# Side-chain swaps in an antibody Fv against Immunity protein 50

A phenylalanine on a strand of Streptomyces Immunity protein 50 offered an aromatic surface to the antibody Fv examined here. In the starting model, the light chain lay against that ring, while the heavy chain reached toward the target's helices and a proline-rich loop. All structures and binding effects below were computed, not observed in experiments.

Target sequence: MQWITLLNNPEGINAIYLQDPPDLHGVRIHEVSLQVEGPTLKLRFDLPAHPDHPPRKWLAQKYNTVQVELSFSGLKSISLSGFGTDISTDVSLTGEDGVNVKATSAGFHLQANATTAFVSKLSAYANEL

Starting Fv: VH: EVQLQESGPSLVKPSQTLSLTCSVTGDSDSFFYWSWIRKFPGNKLEYMGYIDIFDKTYYHPSLKSRISITRDTSKNQHYLQLSSVTTEDTATYYCANNILEYWGEGTLVTVSA VL: DIVLTQSPATLSVTPGDSVSLSCRASQSVSTNLHWYQQKSHESPRLLIKYASVRNSGIPSRFSGSGSGTDFTLSINSVETEDFGMYFCQQFKESPYTFGGGTKLEIK

Co-folded model of the target and the binder:
């Protein structure tokens, strides 16, 4: 799993899947946030696969969707254009002297380079599809 | 707003078991680890261990034979048991979340005869 | 165990001075390092996470830098409320460990 290996704290995501966590294809972006602390880019989105090793609490609540917030800190560069209320995109992370994130789709472009990437929020909810 | 609070005895005799409770209020849905840390006289901090959302535990190797961390999800509590205490276990005990972002207020536990 | 060595052990300064606190790891911890402040009779407060990211609500005079084995916490223009203990903590490898601390005190 390429994108997972680039996170400082992958354990929570790895633990909720029996095999590898899903690739980030066609994910829906809920939030893009820039903060001066770091500086930091935050991306919040749903993982494209239901958890197949969920904690007991998630089973009891019938949660089927995992939401992740990734933070990219020590931000060196960012390019962001196009934004709206409905963004679906592949998200690609690559590593070379830090972490590069790229998400490009029709009408949306995000590319950034940062020193580090980590999971800043991991939660679940029930999504009625 | 997340708050953590330790509770338990402030005085324990040598050879007894130290038992502490951490109560969490506020949104804990994003907690993945529930941790215990202690601060010795002289400002030395020790990460004692944690329990995760799958109830798997990690313990500091020096404590592994004496420590137990458990939790009760329905009460939003996690617990520390430290057996066979000595005066060297005198410390302020803290509970904390995931990456030690939220800490309890701490409780001083003195071990003496 | 990864040993974190903080220096200096004590740093005496006048309010308004700018200071740097050092944390050196015995082996690489990448950016898996946090900085905490602990004032007398208070719990530790997370200042800097992942070596360089200020935690929410932390004043901009605090900054962190470094990766691998050498880390620095900088305080630009120390204020009277900044006096107290400062600890670094690594979470790269179990057991997670803390540095011995730097005491920041008024001159």
């Amino acid at each position: 799993m390429q994108w997972i290996t680039l996170l400082n704290n992958p354990e929570g995501i790895n633990a909720i899947y029996l095999q590898d966590p899903p690739d980030l294809h066609g994910v829906r972006i809920h939030e893009v946030s820039l903060q001066v602390e770091g500086p930091t880019l935050k991306l919040r989105f749903d993982l494209p696969a239901h958890p197949d090793h969920p904690p007991r609490k998630w089973l009891a609540q019938k949660y089927n969707t995992v939401q992740v917030e990734l933070s990219f800190s020590g931000l060196k560069s960012i390019s962001l254009s196009g934004f709206g209320t409905d963004i679906s995109t592949d998200v690609s992370l690559t590593g070379e002297d830090g972490v590069n994130v790229k998400a490009t789709s029709a009408g949306f472009h995000l590319q950034a380079n940062a020193t580090t990437a980590f999971v800043s929020k991991l939660s679940a909810y029930a999504n009625e599809l | 707003e997340v708050q953590l609070q330790e509770s338990g005895p402030s005085l324990v005799k040598p050879s007894q078991t130290l038992s502490l409770t951490c109560s969490v209020t506020g949104d804990s849905d994003s907690f993945f680890y529930w941790s215990w840390i202690r601060k010795f006289p002289g400002n030395k901090l020790e990460y004692m261990g944690y329990i995760d959302i799958f109830d798997k535990t990690y313990y500091h190797p020096s404590l592994k034979s004496r420590i137990s961390i458990t939790r009760d999800t329905s009460k939003n509590q996690h617990y520390l048991q430290l057996s066979s205490v000595t005066t060297e276990d005198t410390a302020t005990y803290y509970c904390a979340n995931n990456i030690l972002e939220y800490w309890g207020e701490g409780t001083l536990v003195t071990v003496s005869a | 165990d990864i040993v974190l060595t903080q220096s200096p052990a004590t740093l005496s300064v006048t309010p308004g001075d700018s200071v740097s606190l050092s944390c050196r790891a015995s082996q690489s911890v990448s950016t898996n390092l946090h900085w905490y402040q602990q004032k007398s009779h208070e719990s530790p407060r997370l200042l800097i996470k992942y070596a360089s990211v200020r935690n929410s609500g932390i004043p901009s005079r605090f900054s962190g830098s470094g990766s691998g084995t050498d880390f620095t916490l900088s305080i630009n223009s120390v204020e009277t409320e900044d006096f107290g203990m400062y600890f670094c903590q690594q979470f790269k490898e179990s057991p997670y460990t803390f540095g011995g601390g730097t005491k920041l005190e008024i001159k």

Antibody residues carry H: or L: for the heavy or light chain and are numbered sequentially along each chain, not by an antibody scheme. Target residues have no prefix, so H53 is a target histidine. Each mutant was built on and compared with the reference, meaning the best design up to that point.

## Mutant 1: H:F32W

Swapping H:F32 for tryptophan in CDR-H1 strengthened the modelled interaction. The phenylalanine had rested only on G12, a helix position with no side chain to get in the way. Tryptophan kept that contact and also reached I16, W58 and L122, so its larger ring probably covered nonpolar surface that had gone unused. This mutant became the reference.

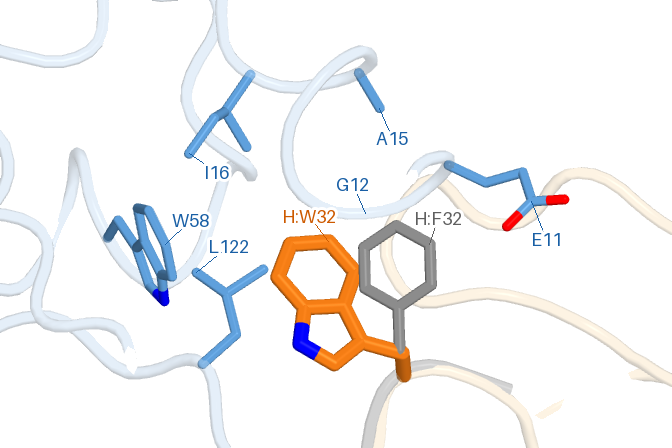
H:F32W, with the old side chain in gray, the new one in orange, and target residues including G12, I16, W58 and L122 in blue. Each close-up shows one of several predicted models, with close polar atoms joined by dashes; the text counts only contacts that most of the models share.

## Mutant 2: H:F54L and L:Y50L

With H:F54L and L:Y50L together, the modelled interaction got much weaker. In CDR-H2, H:F54 had lain against A15, H53 and P55, while L:Y50 in CDR-L2 had hydrogen-bonded to N9 and leaned on F118. The mutant could not be placed reliably on the target. Losing either ring, or the tyrosine hydroxyl, might have been responsible, and both swaps were dropped.

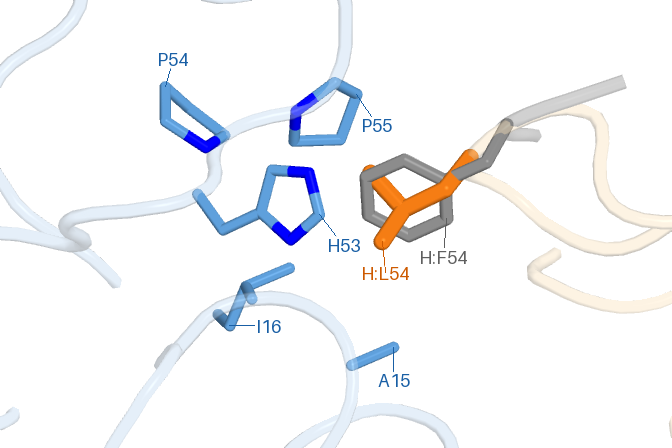
H:F54L beside target residues A15, I16, H53, P54 and P55.

## Mutant 3: H:Y33H and H:D55N

Pairing H:Y33H with H:D55N weakened the predicted interaction sharply. H:Y33 in CDR-H1 had only grazed E11, whereas H:D55 in CDR-H2 had formed a salt bridge with R56. No trustworthy binding geometry emerged. The lost charge was the likelier culprit, although this pair alone could not establish that. The reference stood.

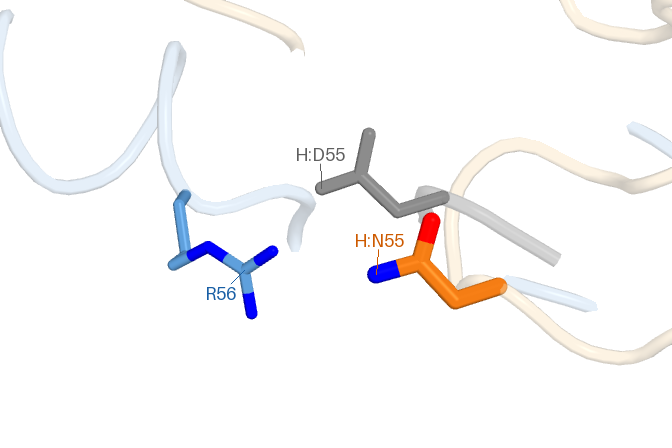
H:D55N next to target residue R56.

## Mutant 4: H:I53L

H:I53L in CDR-H2 left the modelled interaction about as strong as before. Leucine sat on P55 just as isoleucine had. Elsewhere, H:W32 traded I16 and W58 for V119, L:V53 picked up S73, and L:T31 lost its hydrogen bond to T116. These gains and losses may have cancelled, and the swap was not kept.

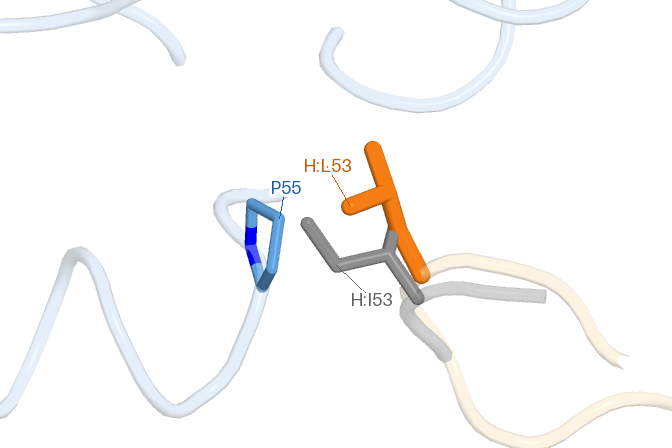
H:I53L shown with target residue P55.

## Mutant 5: H:D55N

On its own, H:D55N made the computed interaction far weaker. Asparagine has nearly the shape of aspartate but no charge, so it could not preserve the salt bridge to R56. With no dependable pose to inspect, that explanation remained an inference. Still, this swap was enough to cause a loss like that of mutant 3, and aspartate stayed.

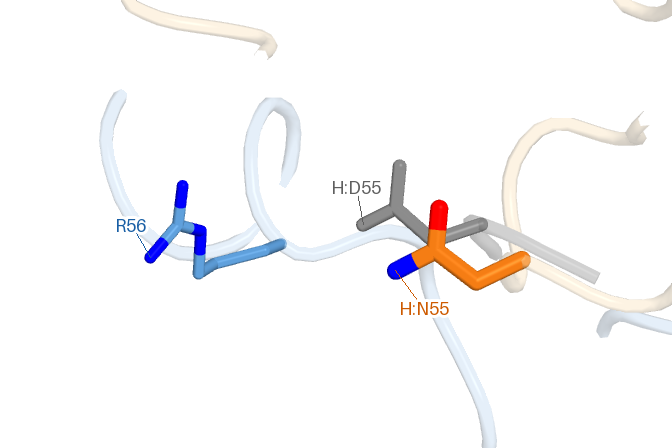
Target residue R56 alongside the H:D55N swap.

## Mutant 6: L:Y50D and L:R54M

A large drop in predicted interaction strength followed the CDR-L2 swaps L:Y50D and L:R54M. Tyrosine had engaged N9 and F118, and arginine had rested against E37. A short, charged aspartate was probably a poor partner for the F118 ring, while methionine removed a positive charge beside an acidic residue. The mutant's placement was uncertain and the two effects could not be separated. Neither swap was retained.

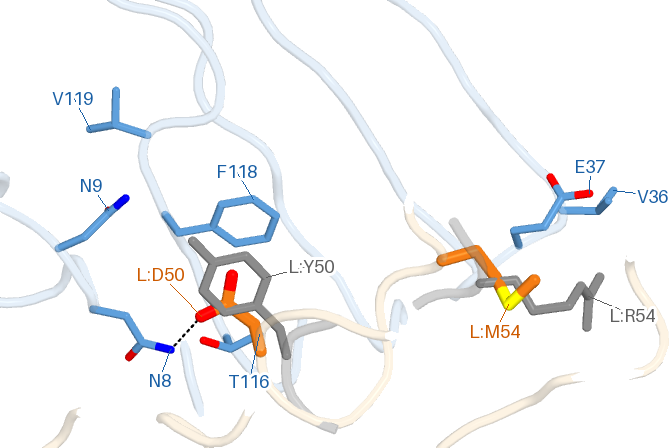
L:Y50D and L:R54M among target residues including N8, N9, E37 and F118.

## Mutant 7: H:D29L

The modelled interaction became much weaker with H:D29L. This CDR-H1 aspartate had made a salt bridge with K57 on a target helix. Leucine offered that lysine neither a charge nor a hydrogen-bond acceptor, which plausibly explained why no convincing complex was predicted. The reference was unchanged.

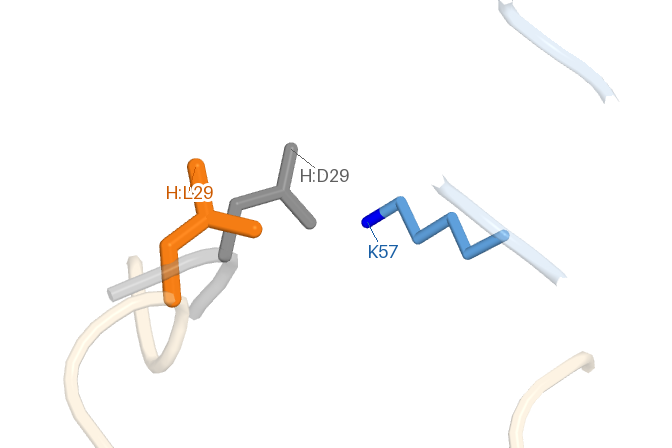
H:D29L near target residue K57.

## Mutant 8: H:D29H and H:F54L

Combining H:D29H with H:F54L gave a weaker modelled interaction. The first swap removed the acidic partner of K57, and the second removed the ring that had covered A15, H53 and P55. The pose was again too uncertain to read new contacts, so blame could not be assigned. Both were discarded.

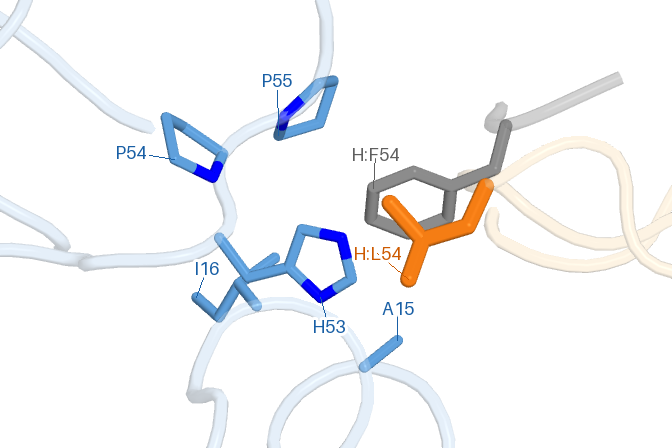
H:F54L with the target's A15, I16 and the H53 to P55 stretch.

## Mutant 9: H:S30D and H:F54V

Together, H:S30D and H:F54V made the modelled interaction much stronger. H:S30 in CDR-H1 had lacked a steady partner, but aspartate lay against K121, where opposite charges may have helped. Valine, despite being smaller, kept the phenylalanine's contacts with A15, H53 and P55.

The Fv also shifted on the target. H:W32 exchanged I16 and W58 for V119 and K121, framework residue L:K49 met F118, and the hydrogen bond from L:T31 to T116 disappeared. The gain could have come from either swap or from the new seating they produced. Both entered the reference.

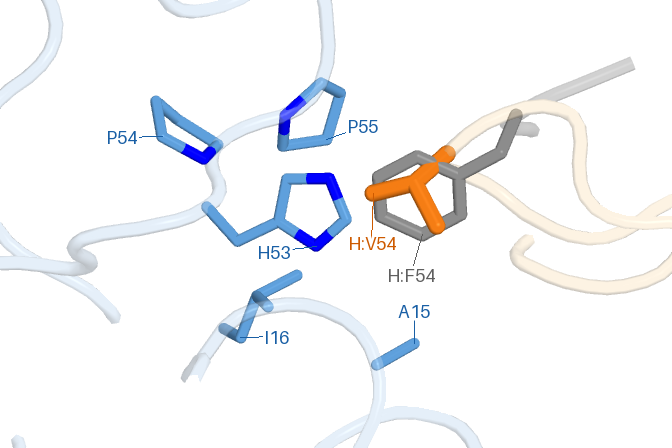
H:F54V shown against target residues A15, I16, H53, P54 and P55.

## Mutant 10: L:Y50L

Tested singly, L:Y50L greatly weakened the predicted interaction. Leucine still touched N8 and F118 and even added T116, but the hydrogen bond to N9 was gone. Nonpolar contact alone apparently could not replace the tyrosine's hydroxyl and flat aromatic ring, so the reference kept L:Y50.

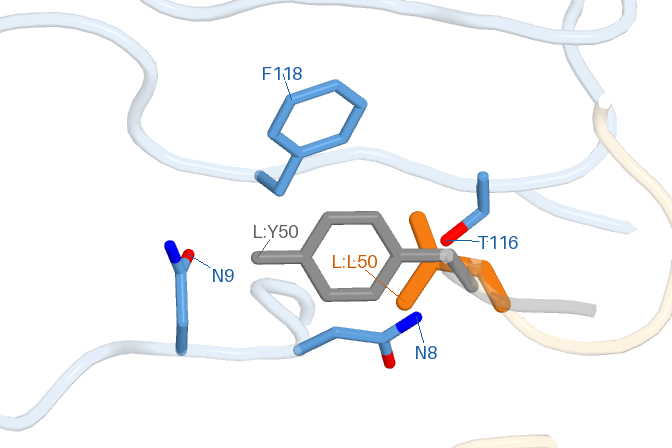
L:Y50L surrounded by target residues N8, N9, T116 and F118.

## Mutant 11: H:I53V

The computed interaction got weaker with H:I53V. In the shifted pose, isoleucine had spanned P55 and W58, while valine reached only P55. H:W32 also lost V119 and K121, and H:V54 lost P55. Removing a single carbon seemed to loosen the neighbouring packing as well, and the swap was rejected.

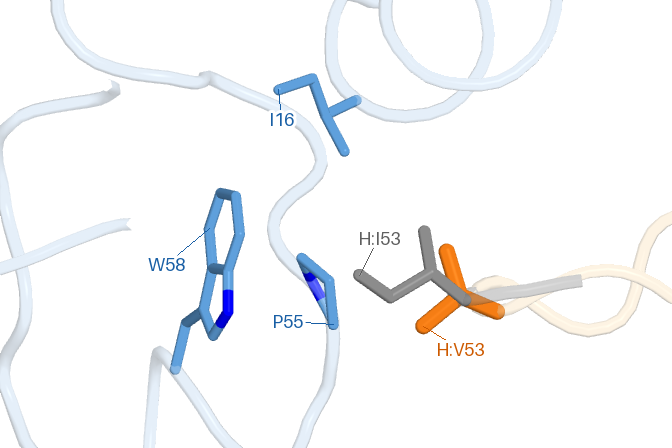
H:I53V with target residues I16, P55 and W58.

## Mutant 12: H:D52Y and H:D55R

The CDR-H2 pair H:D52Y and H:D55R left the modelled interaction far weaker. H:D52 had merely brushed A15, but H:D55 had still been paired with R56. Arginine there would be expected to repel R56, consistent with the earlier cost of removing the negative charge. The bulky tyrosine might also have contributed, but there was no reliable pose to check. Neither swap went forward.

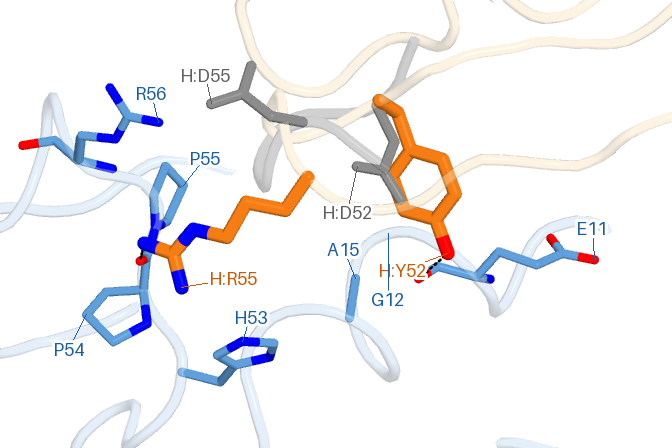
H:D52Y and H:D55R near target residues including A15, P55 and R56.

## Mutant 13: L:S52I

L:S52I in CDR-L2 produced a stronger predicted interaction. Serine had made no lasting contact, whereas isoleucine settled onto the strand residues T115 and T116. Threonines carry methyl groups, so this polar-looking patch could plausibly reward a hydrophobic partner. L:T31 also regained its hydrogen bond to T116 and L:R54 formed a salt bridge with E37, although L:V53 left S73. This became the new reference.

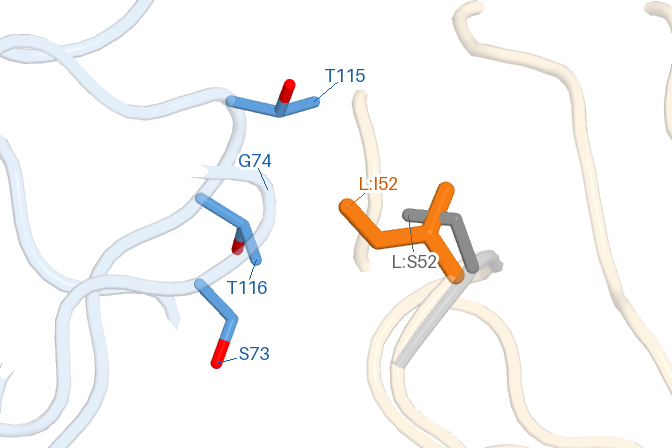
L:S52I beside target residues S73, G74, T115 and T116.

## Mutant 14: H:Y33M and H:I53L

The modelled interaction grew stronger with H:Y33M and H:I53L. Flexible methionine fitted against E11, which tyrosine had only skimmed, and leucine added I16 to the existing P55 and W58 contacts. L:Y50 gained T116, while H:W32 lost K121 and L:N32 lost a hydrogen bond to N8.

H:I53L had been neutral alone, but that was before the pose shifted, so methionine could not be given sole credit. Both swaps were carried forward.

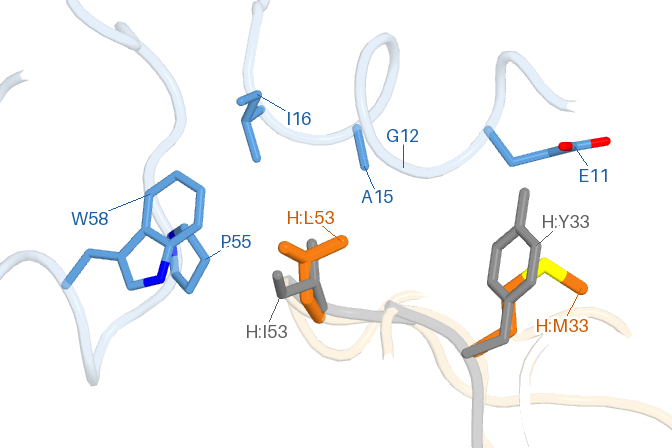
H:Y33M and H:I53L with target residues including E11, I16, P55 and W58.

## Mutant 15: H:D29E

H:D29E made no appreciable difference to the predicted interaction. By then the aspartate was only marginally in touch with K57 and L122, and glutamate kept just the faint L122 contact. Preserving the charge at what had become a peripheral position probably changed little. The reference retained aspartate.

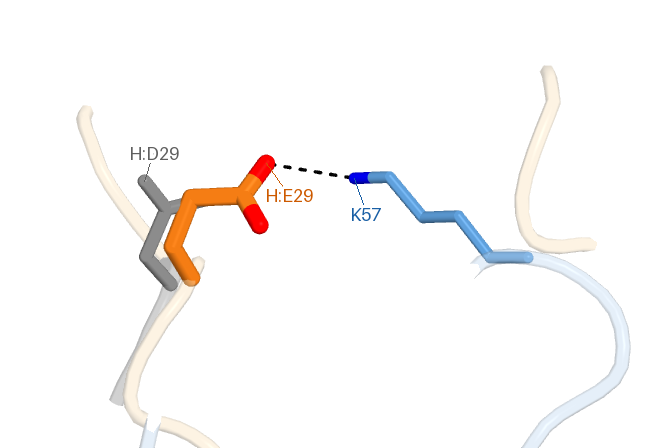
H:D29E shown with target residue K57.

## The final design and what the target favored

Mutant 14 was the best design overall, with a far stronger modelled interaction than the starting Fv and a confidently predicted interface. It carried H:S30D, H:F32W, H:Y33M, H:I53L, H:F54V and L:S52I.

Final Fv: VH: EVQLQESGPSLVKPSQTLSLTCSVTGDSDDFWMWSWIRKFPGNKLEYMGYIDLVDKTYYHPSLKSRISITRDTSKNQHYLQLSSVTTEDTATYYCANNILEYWGEGTLVTVSA VL: DIVLTQSPATLSVTPGDSVSLSCRASQSVSTNLHWYQQKSHESPRLLIKYAIVRNSGIPSRFSGSGSGTDFTLSINSVETEDFGMYFCQQFKESPYTFGGGTKLEIK

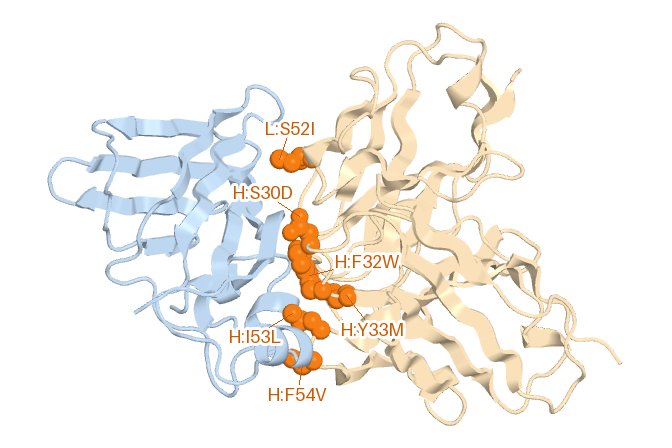
The whole final complex, with the target in pale blue, the binder in pale orange, and side chains that differ from the start as orange spheres.

On the heavy chain, the predictions favored a large aromatic at H:32 over G12 and L122, and a branched hydrophobe at H:53 long enough to span P55 and W58. Valine at H:54 against A15, H53 and P55, methionine at H:33 against E11, and aspartate at H:30 all belonged to favorable pairs, though none was tested alone.

On the light chain, they favored tyrosine at L:50, which both covered F118 and hydrogen-bonded to N9, and a hydrophobe at L:52 over T115 and T116. Polar residues completed that side, with L:T31 and L:N32 hydrogen-bonding to N8 and L:R54 pairing with E37.

The swaps to avoid, by these predictions, were trading L:Y50 for leucine, shortening H:53 to valine, and removing the negative charge at H:55 or H:29. Neither aspartate was among the main contacts of the final model, and the evidence for H:29 predated the pose shift, so a position's preferences are worth rechecking whenever the binder moves.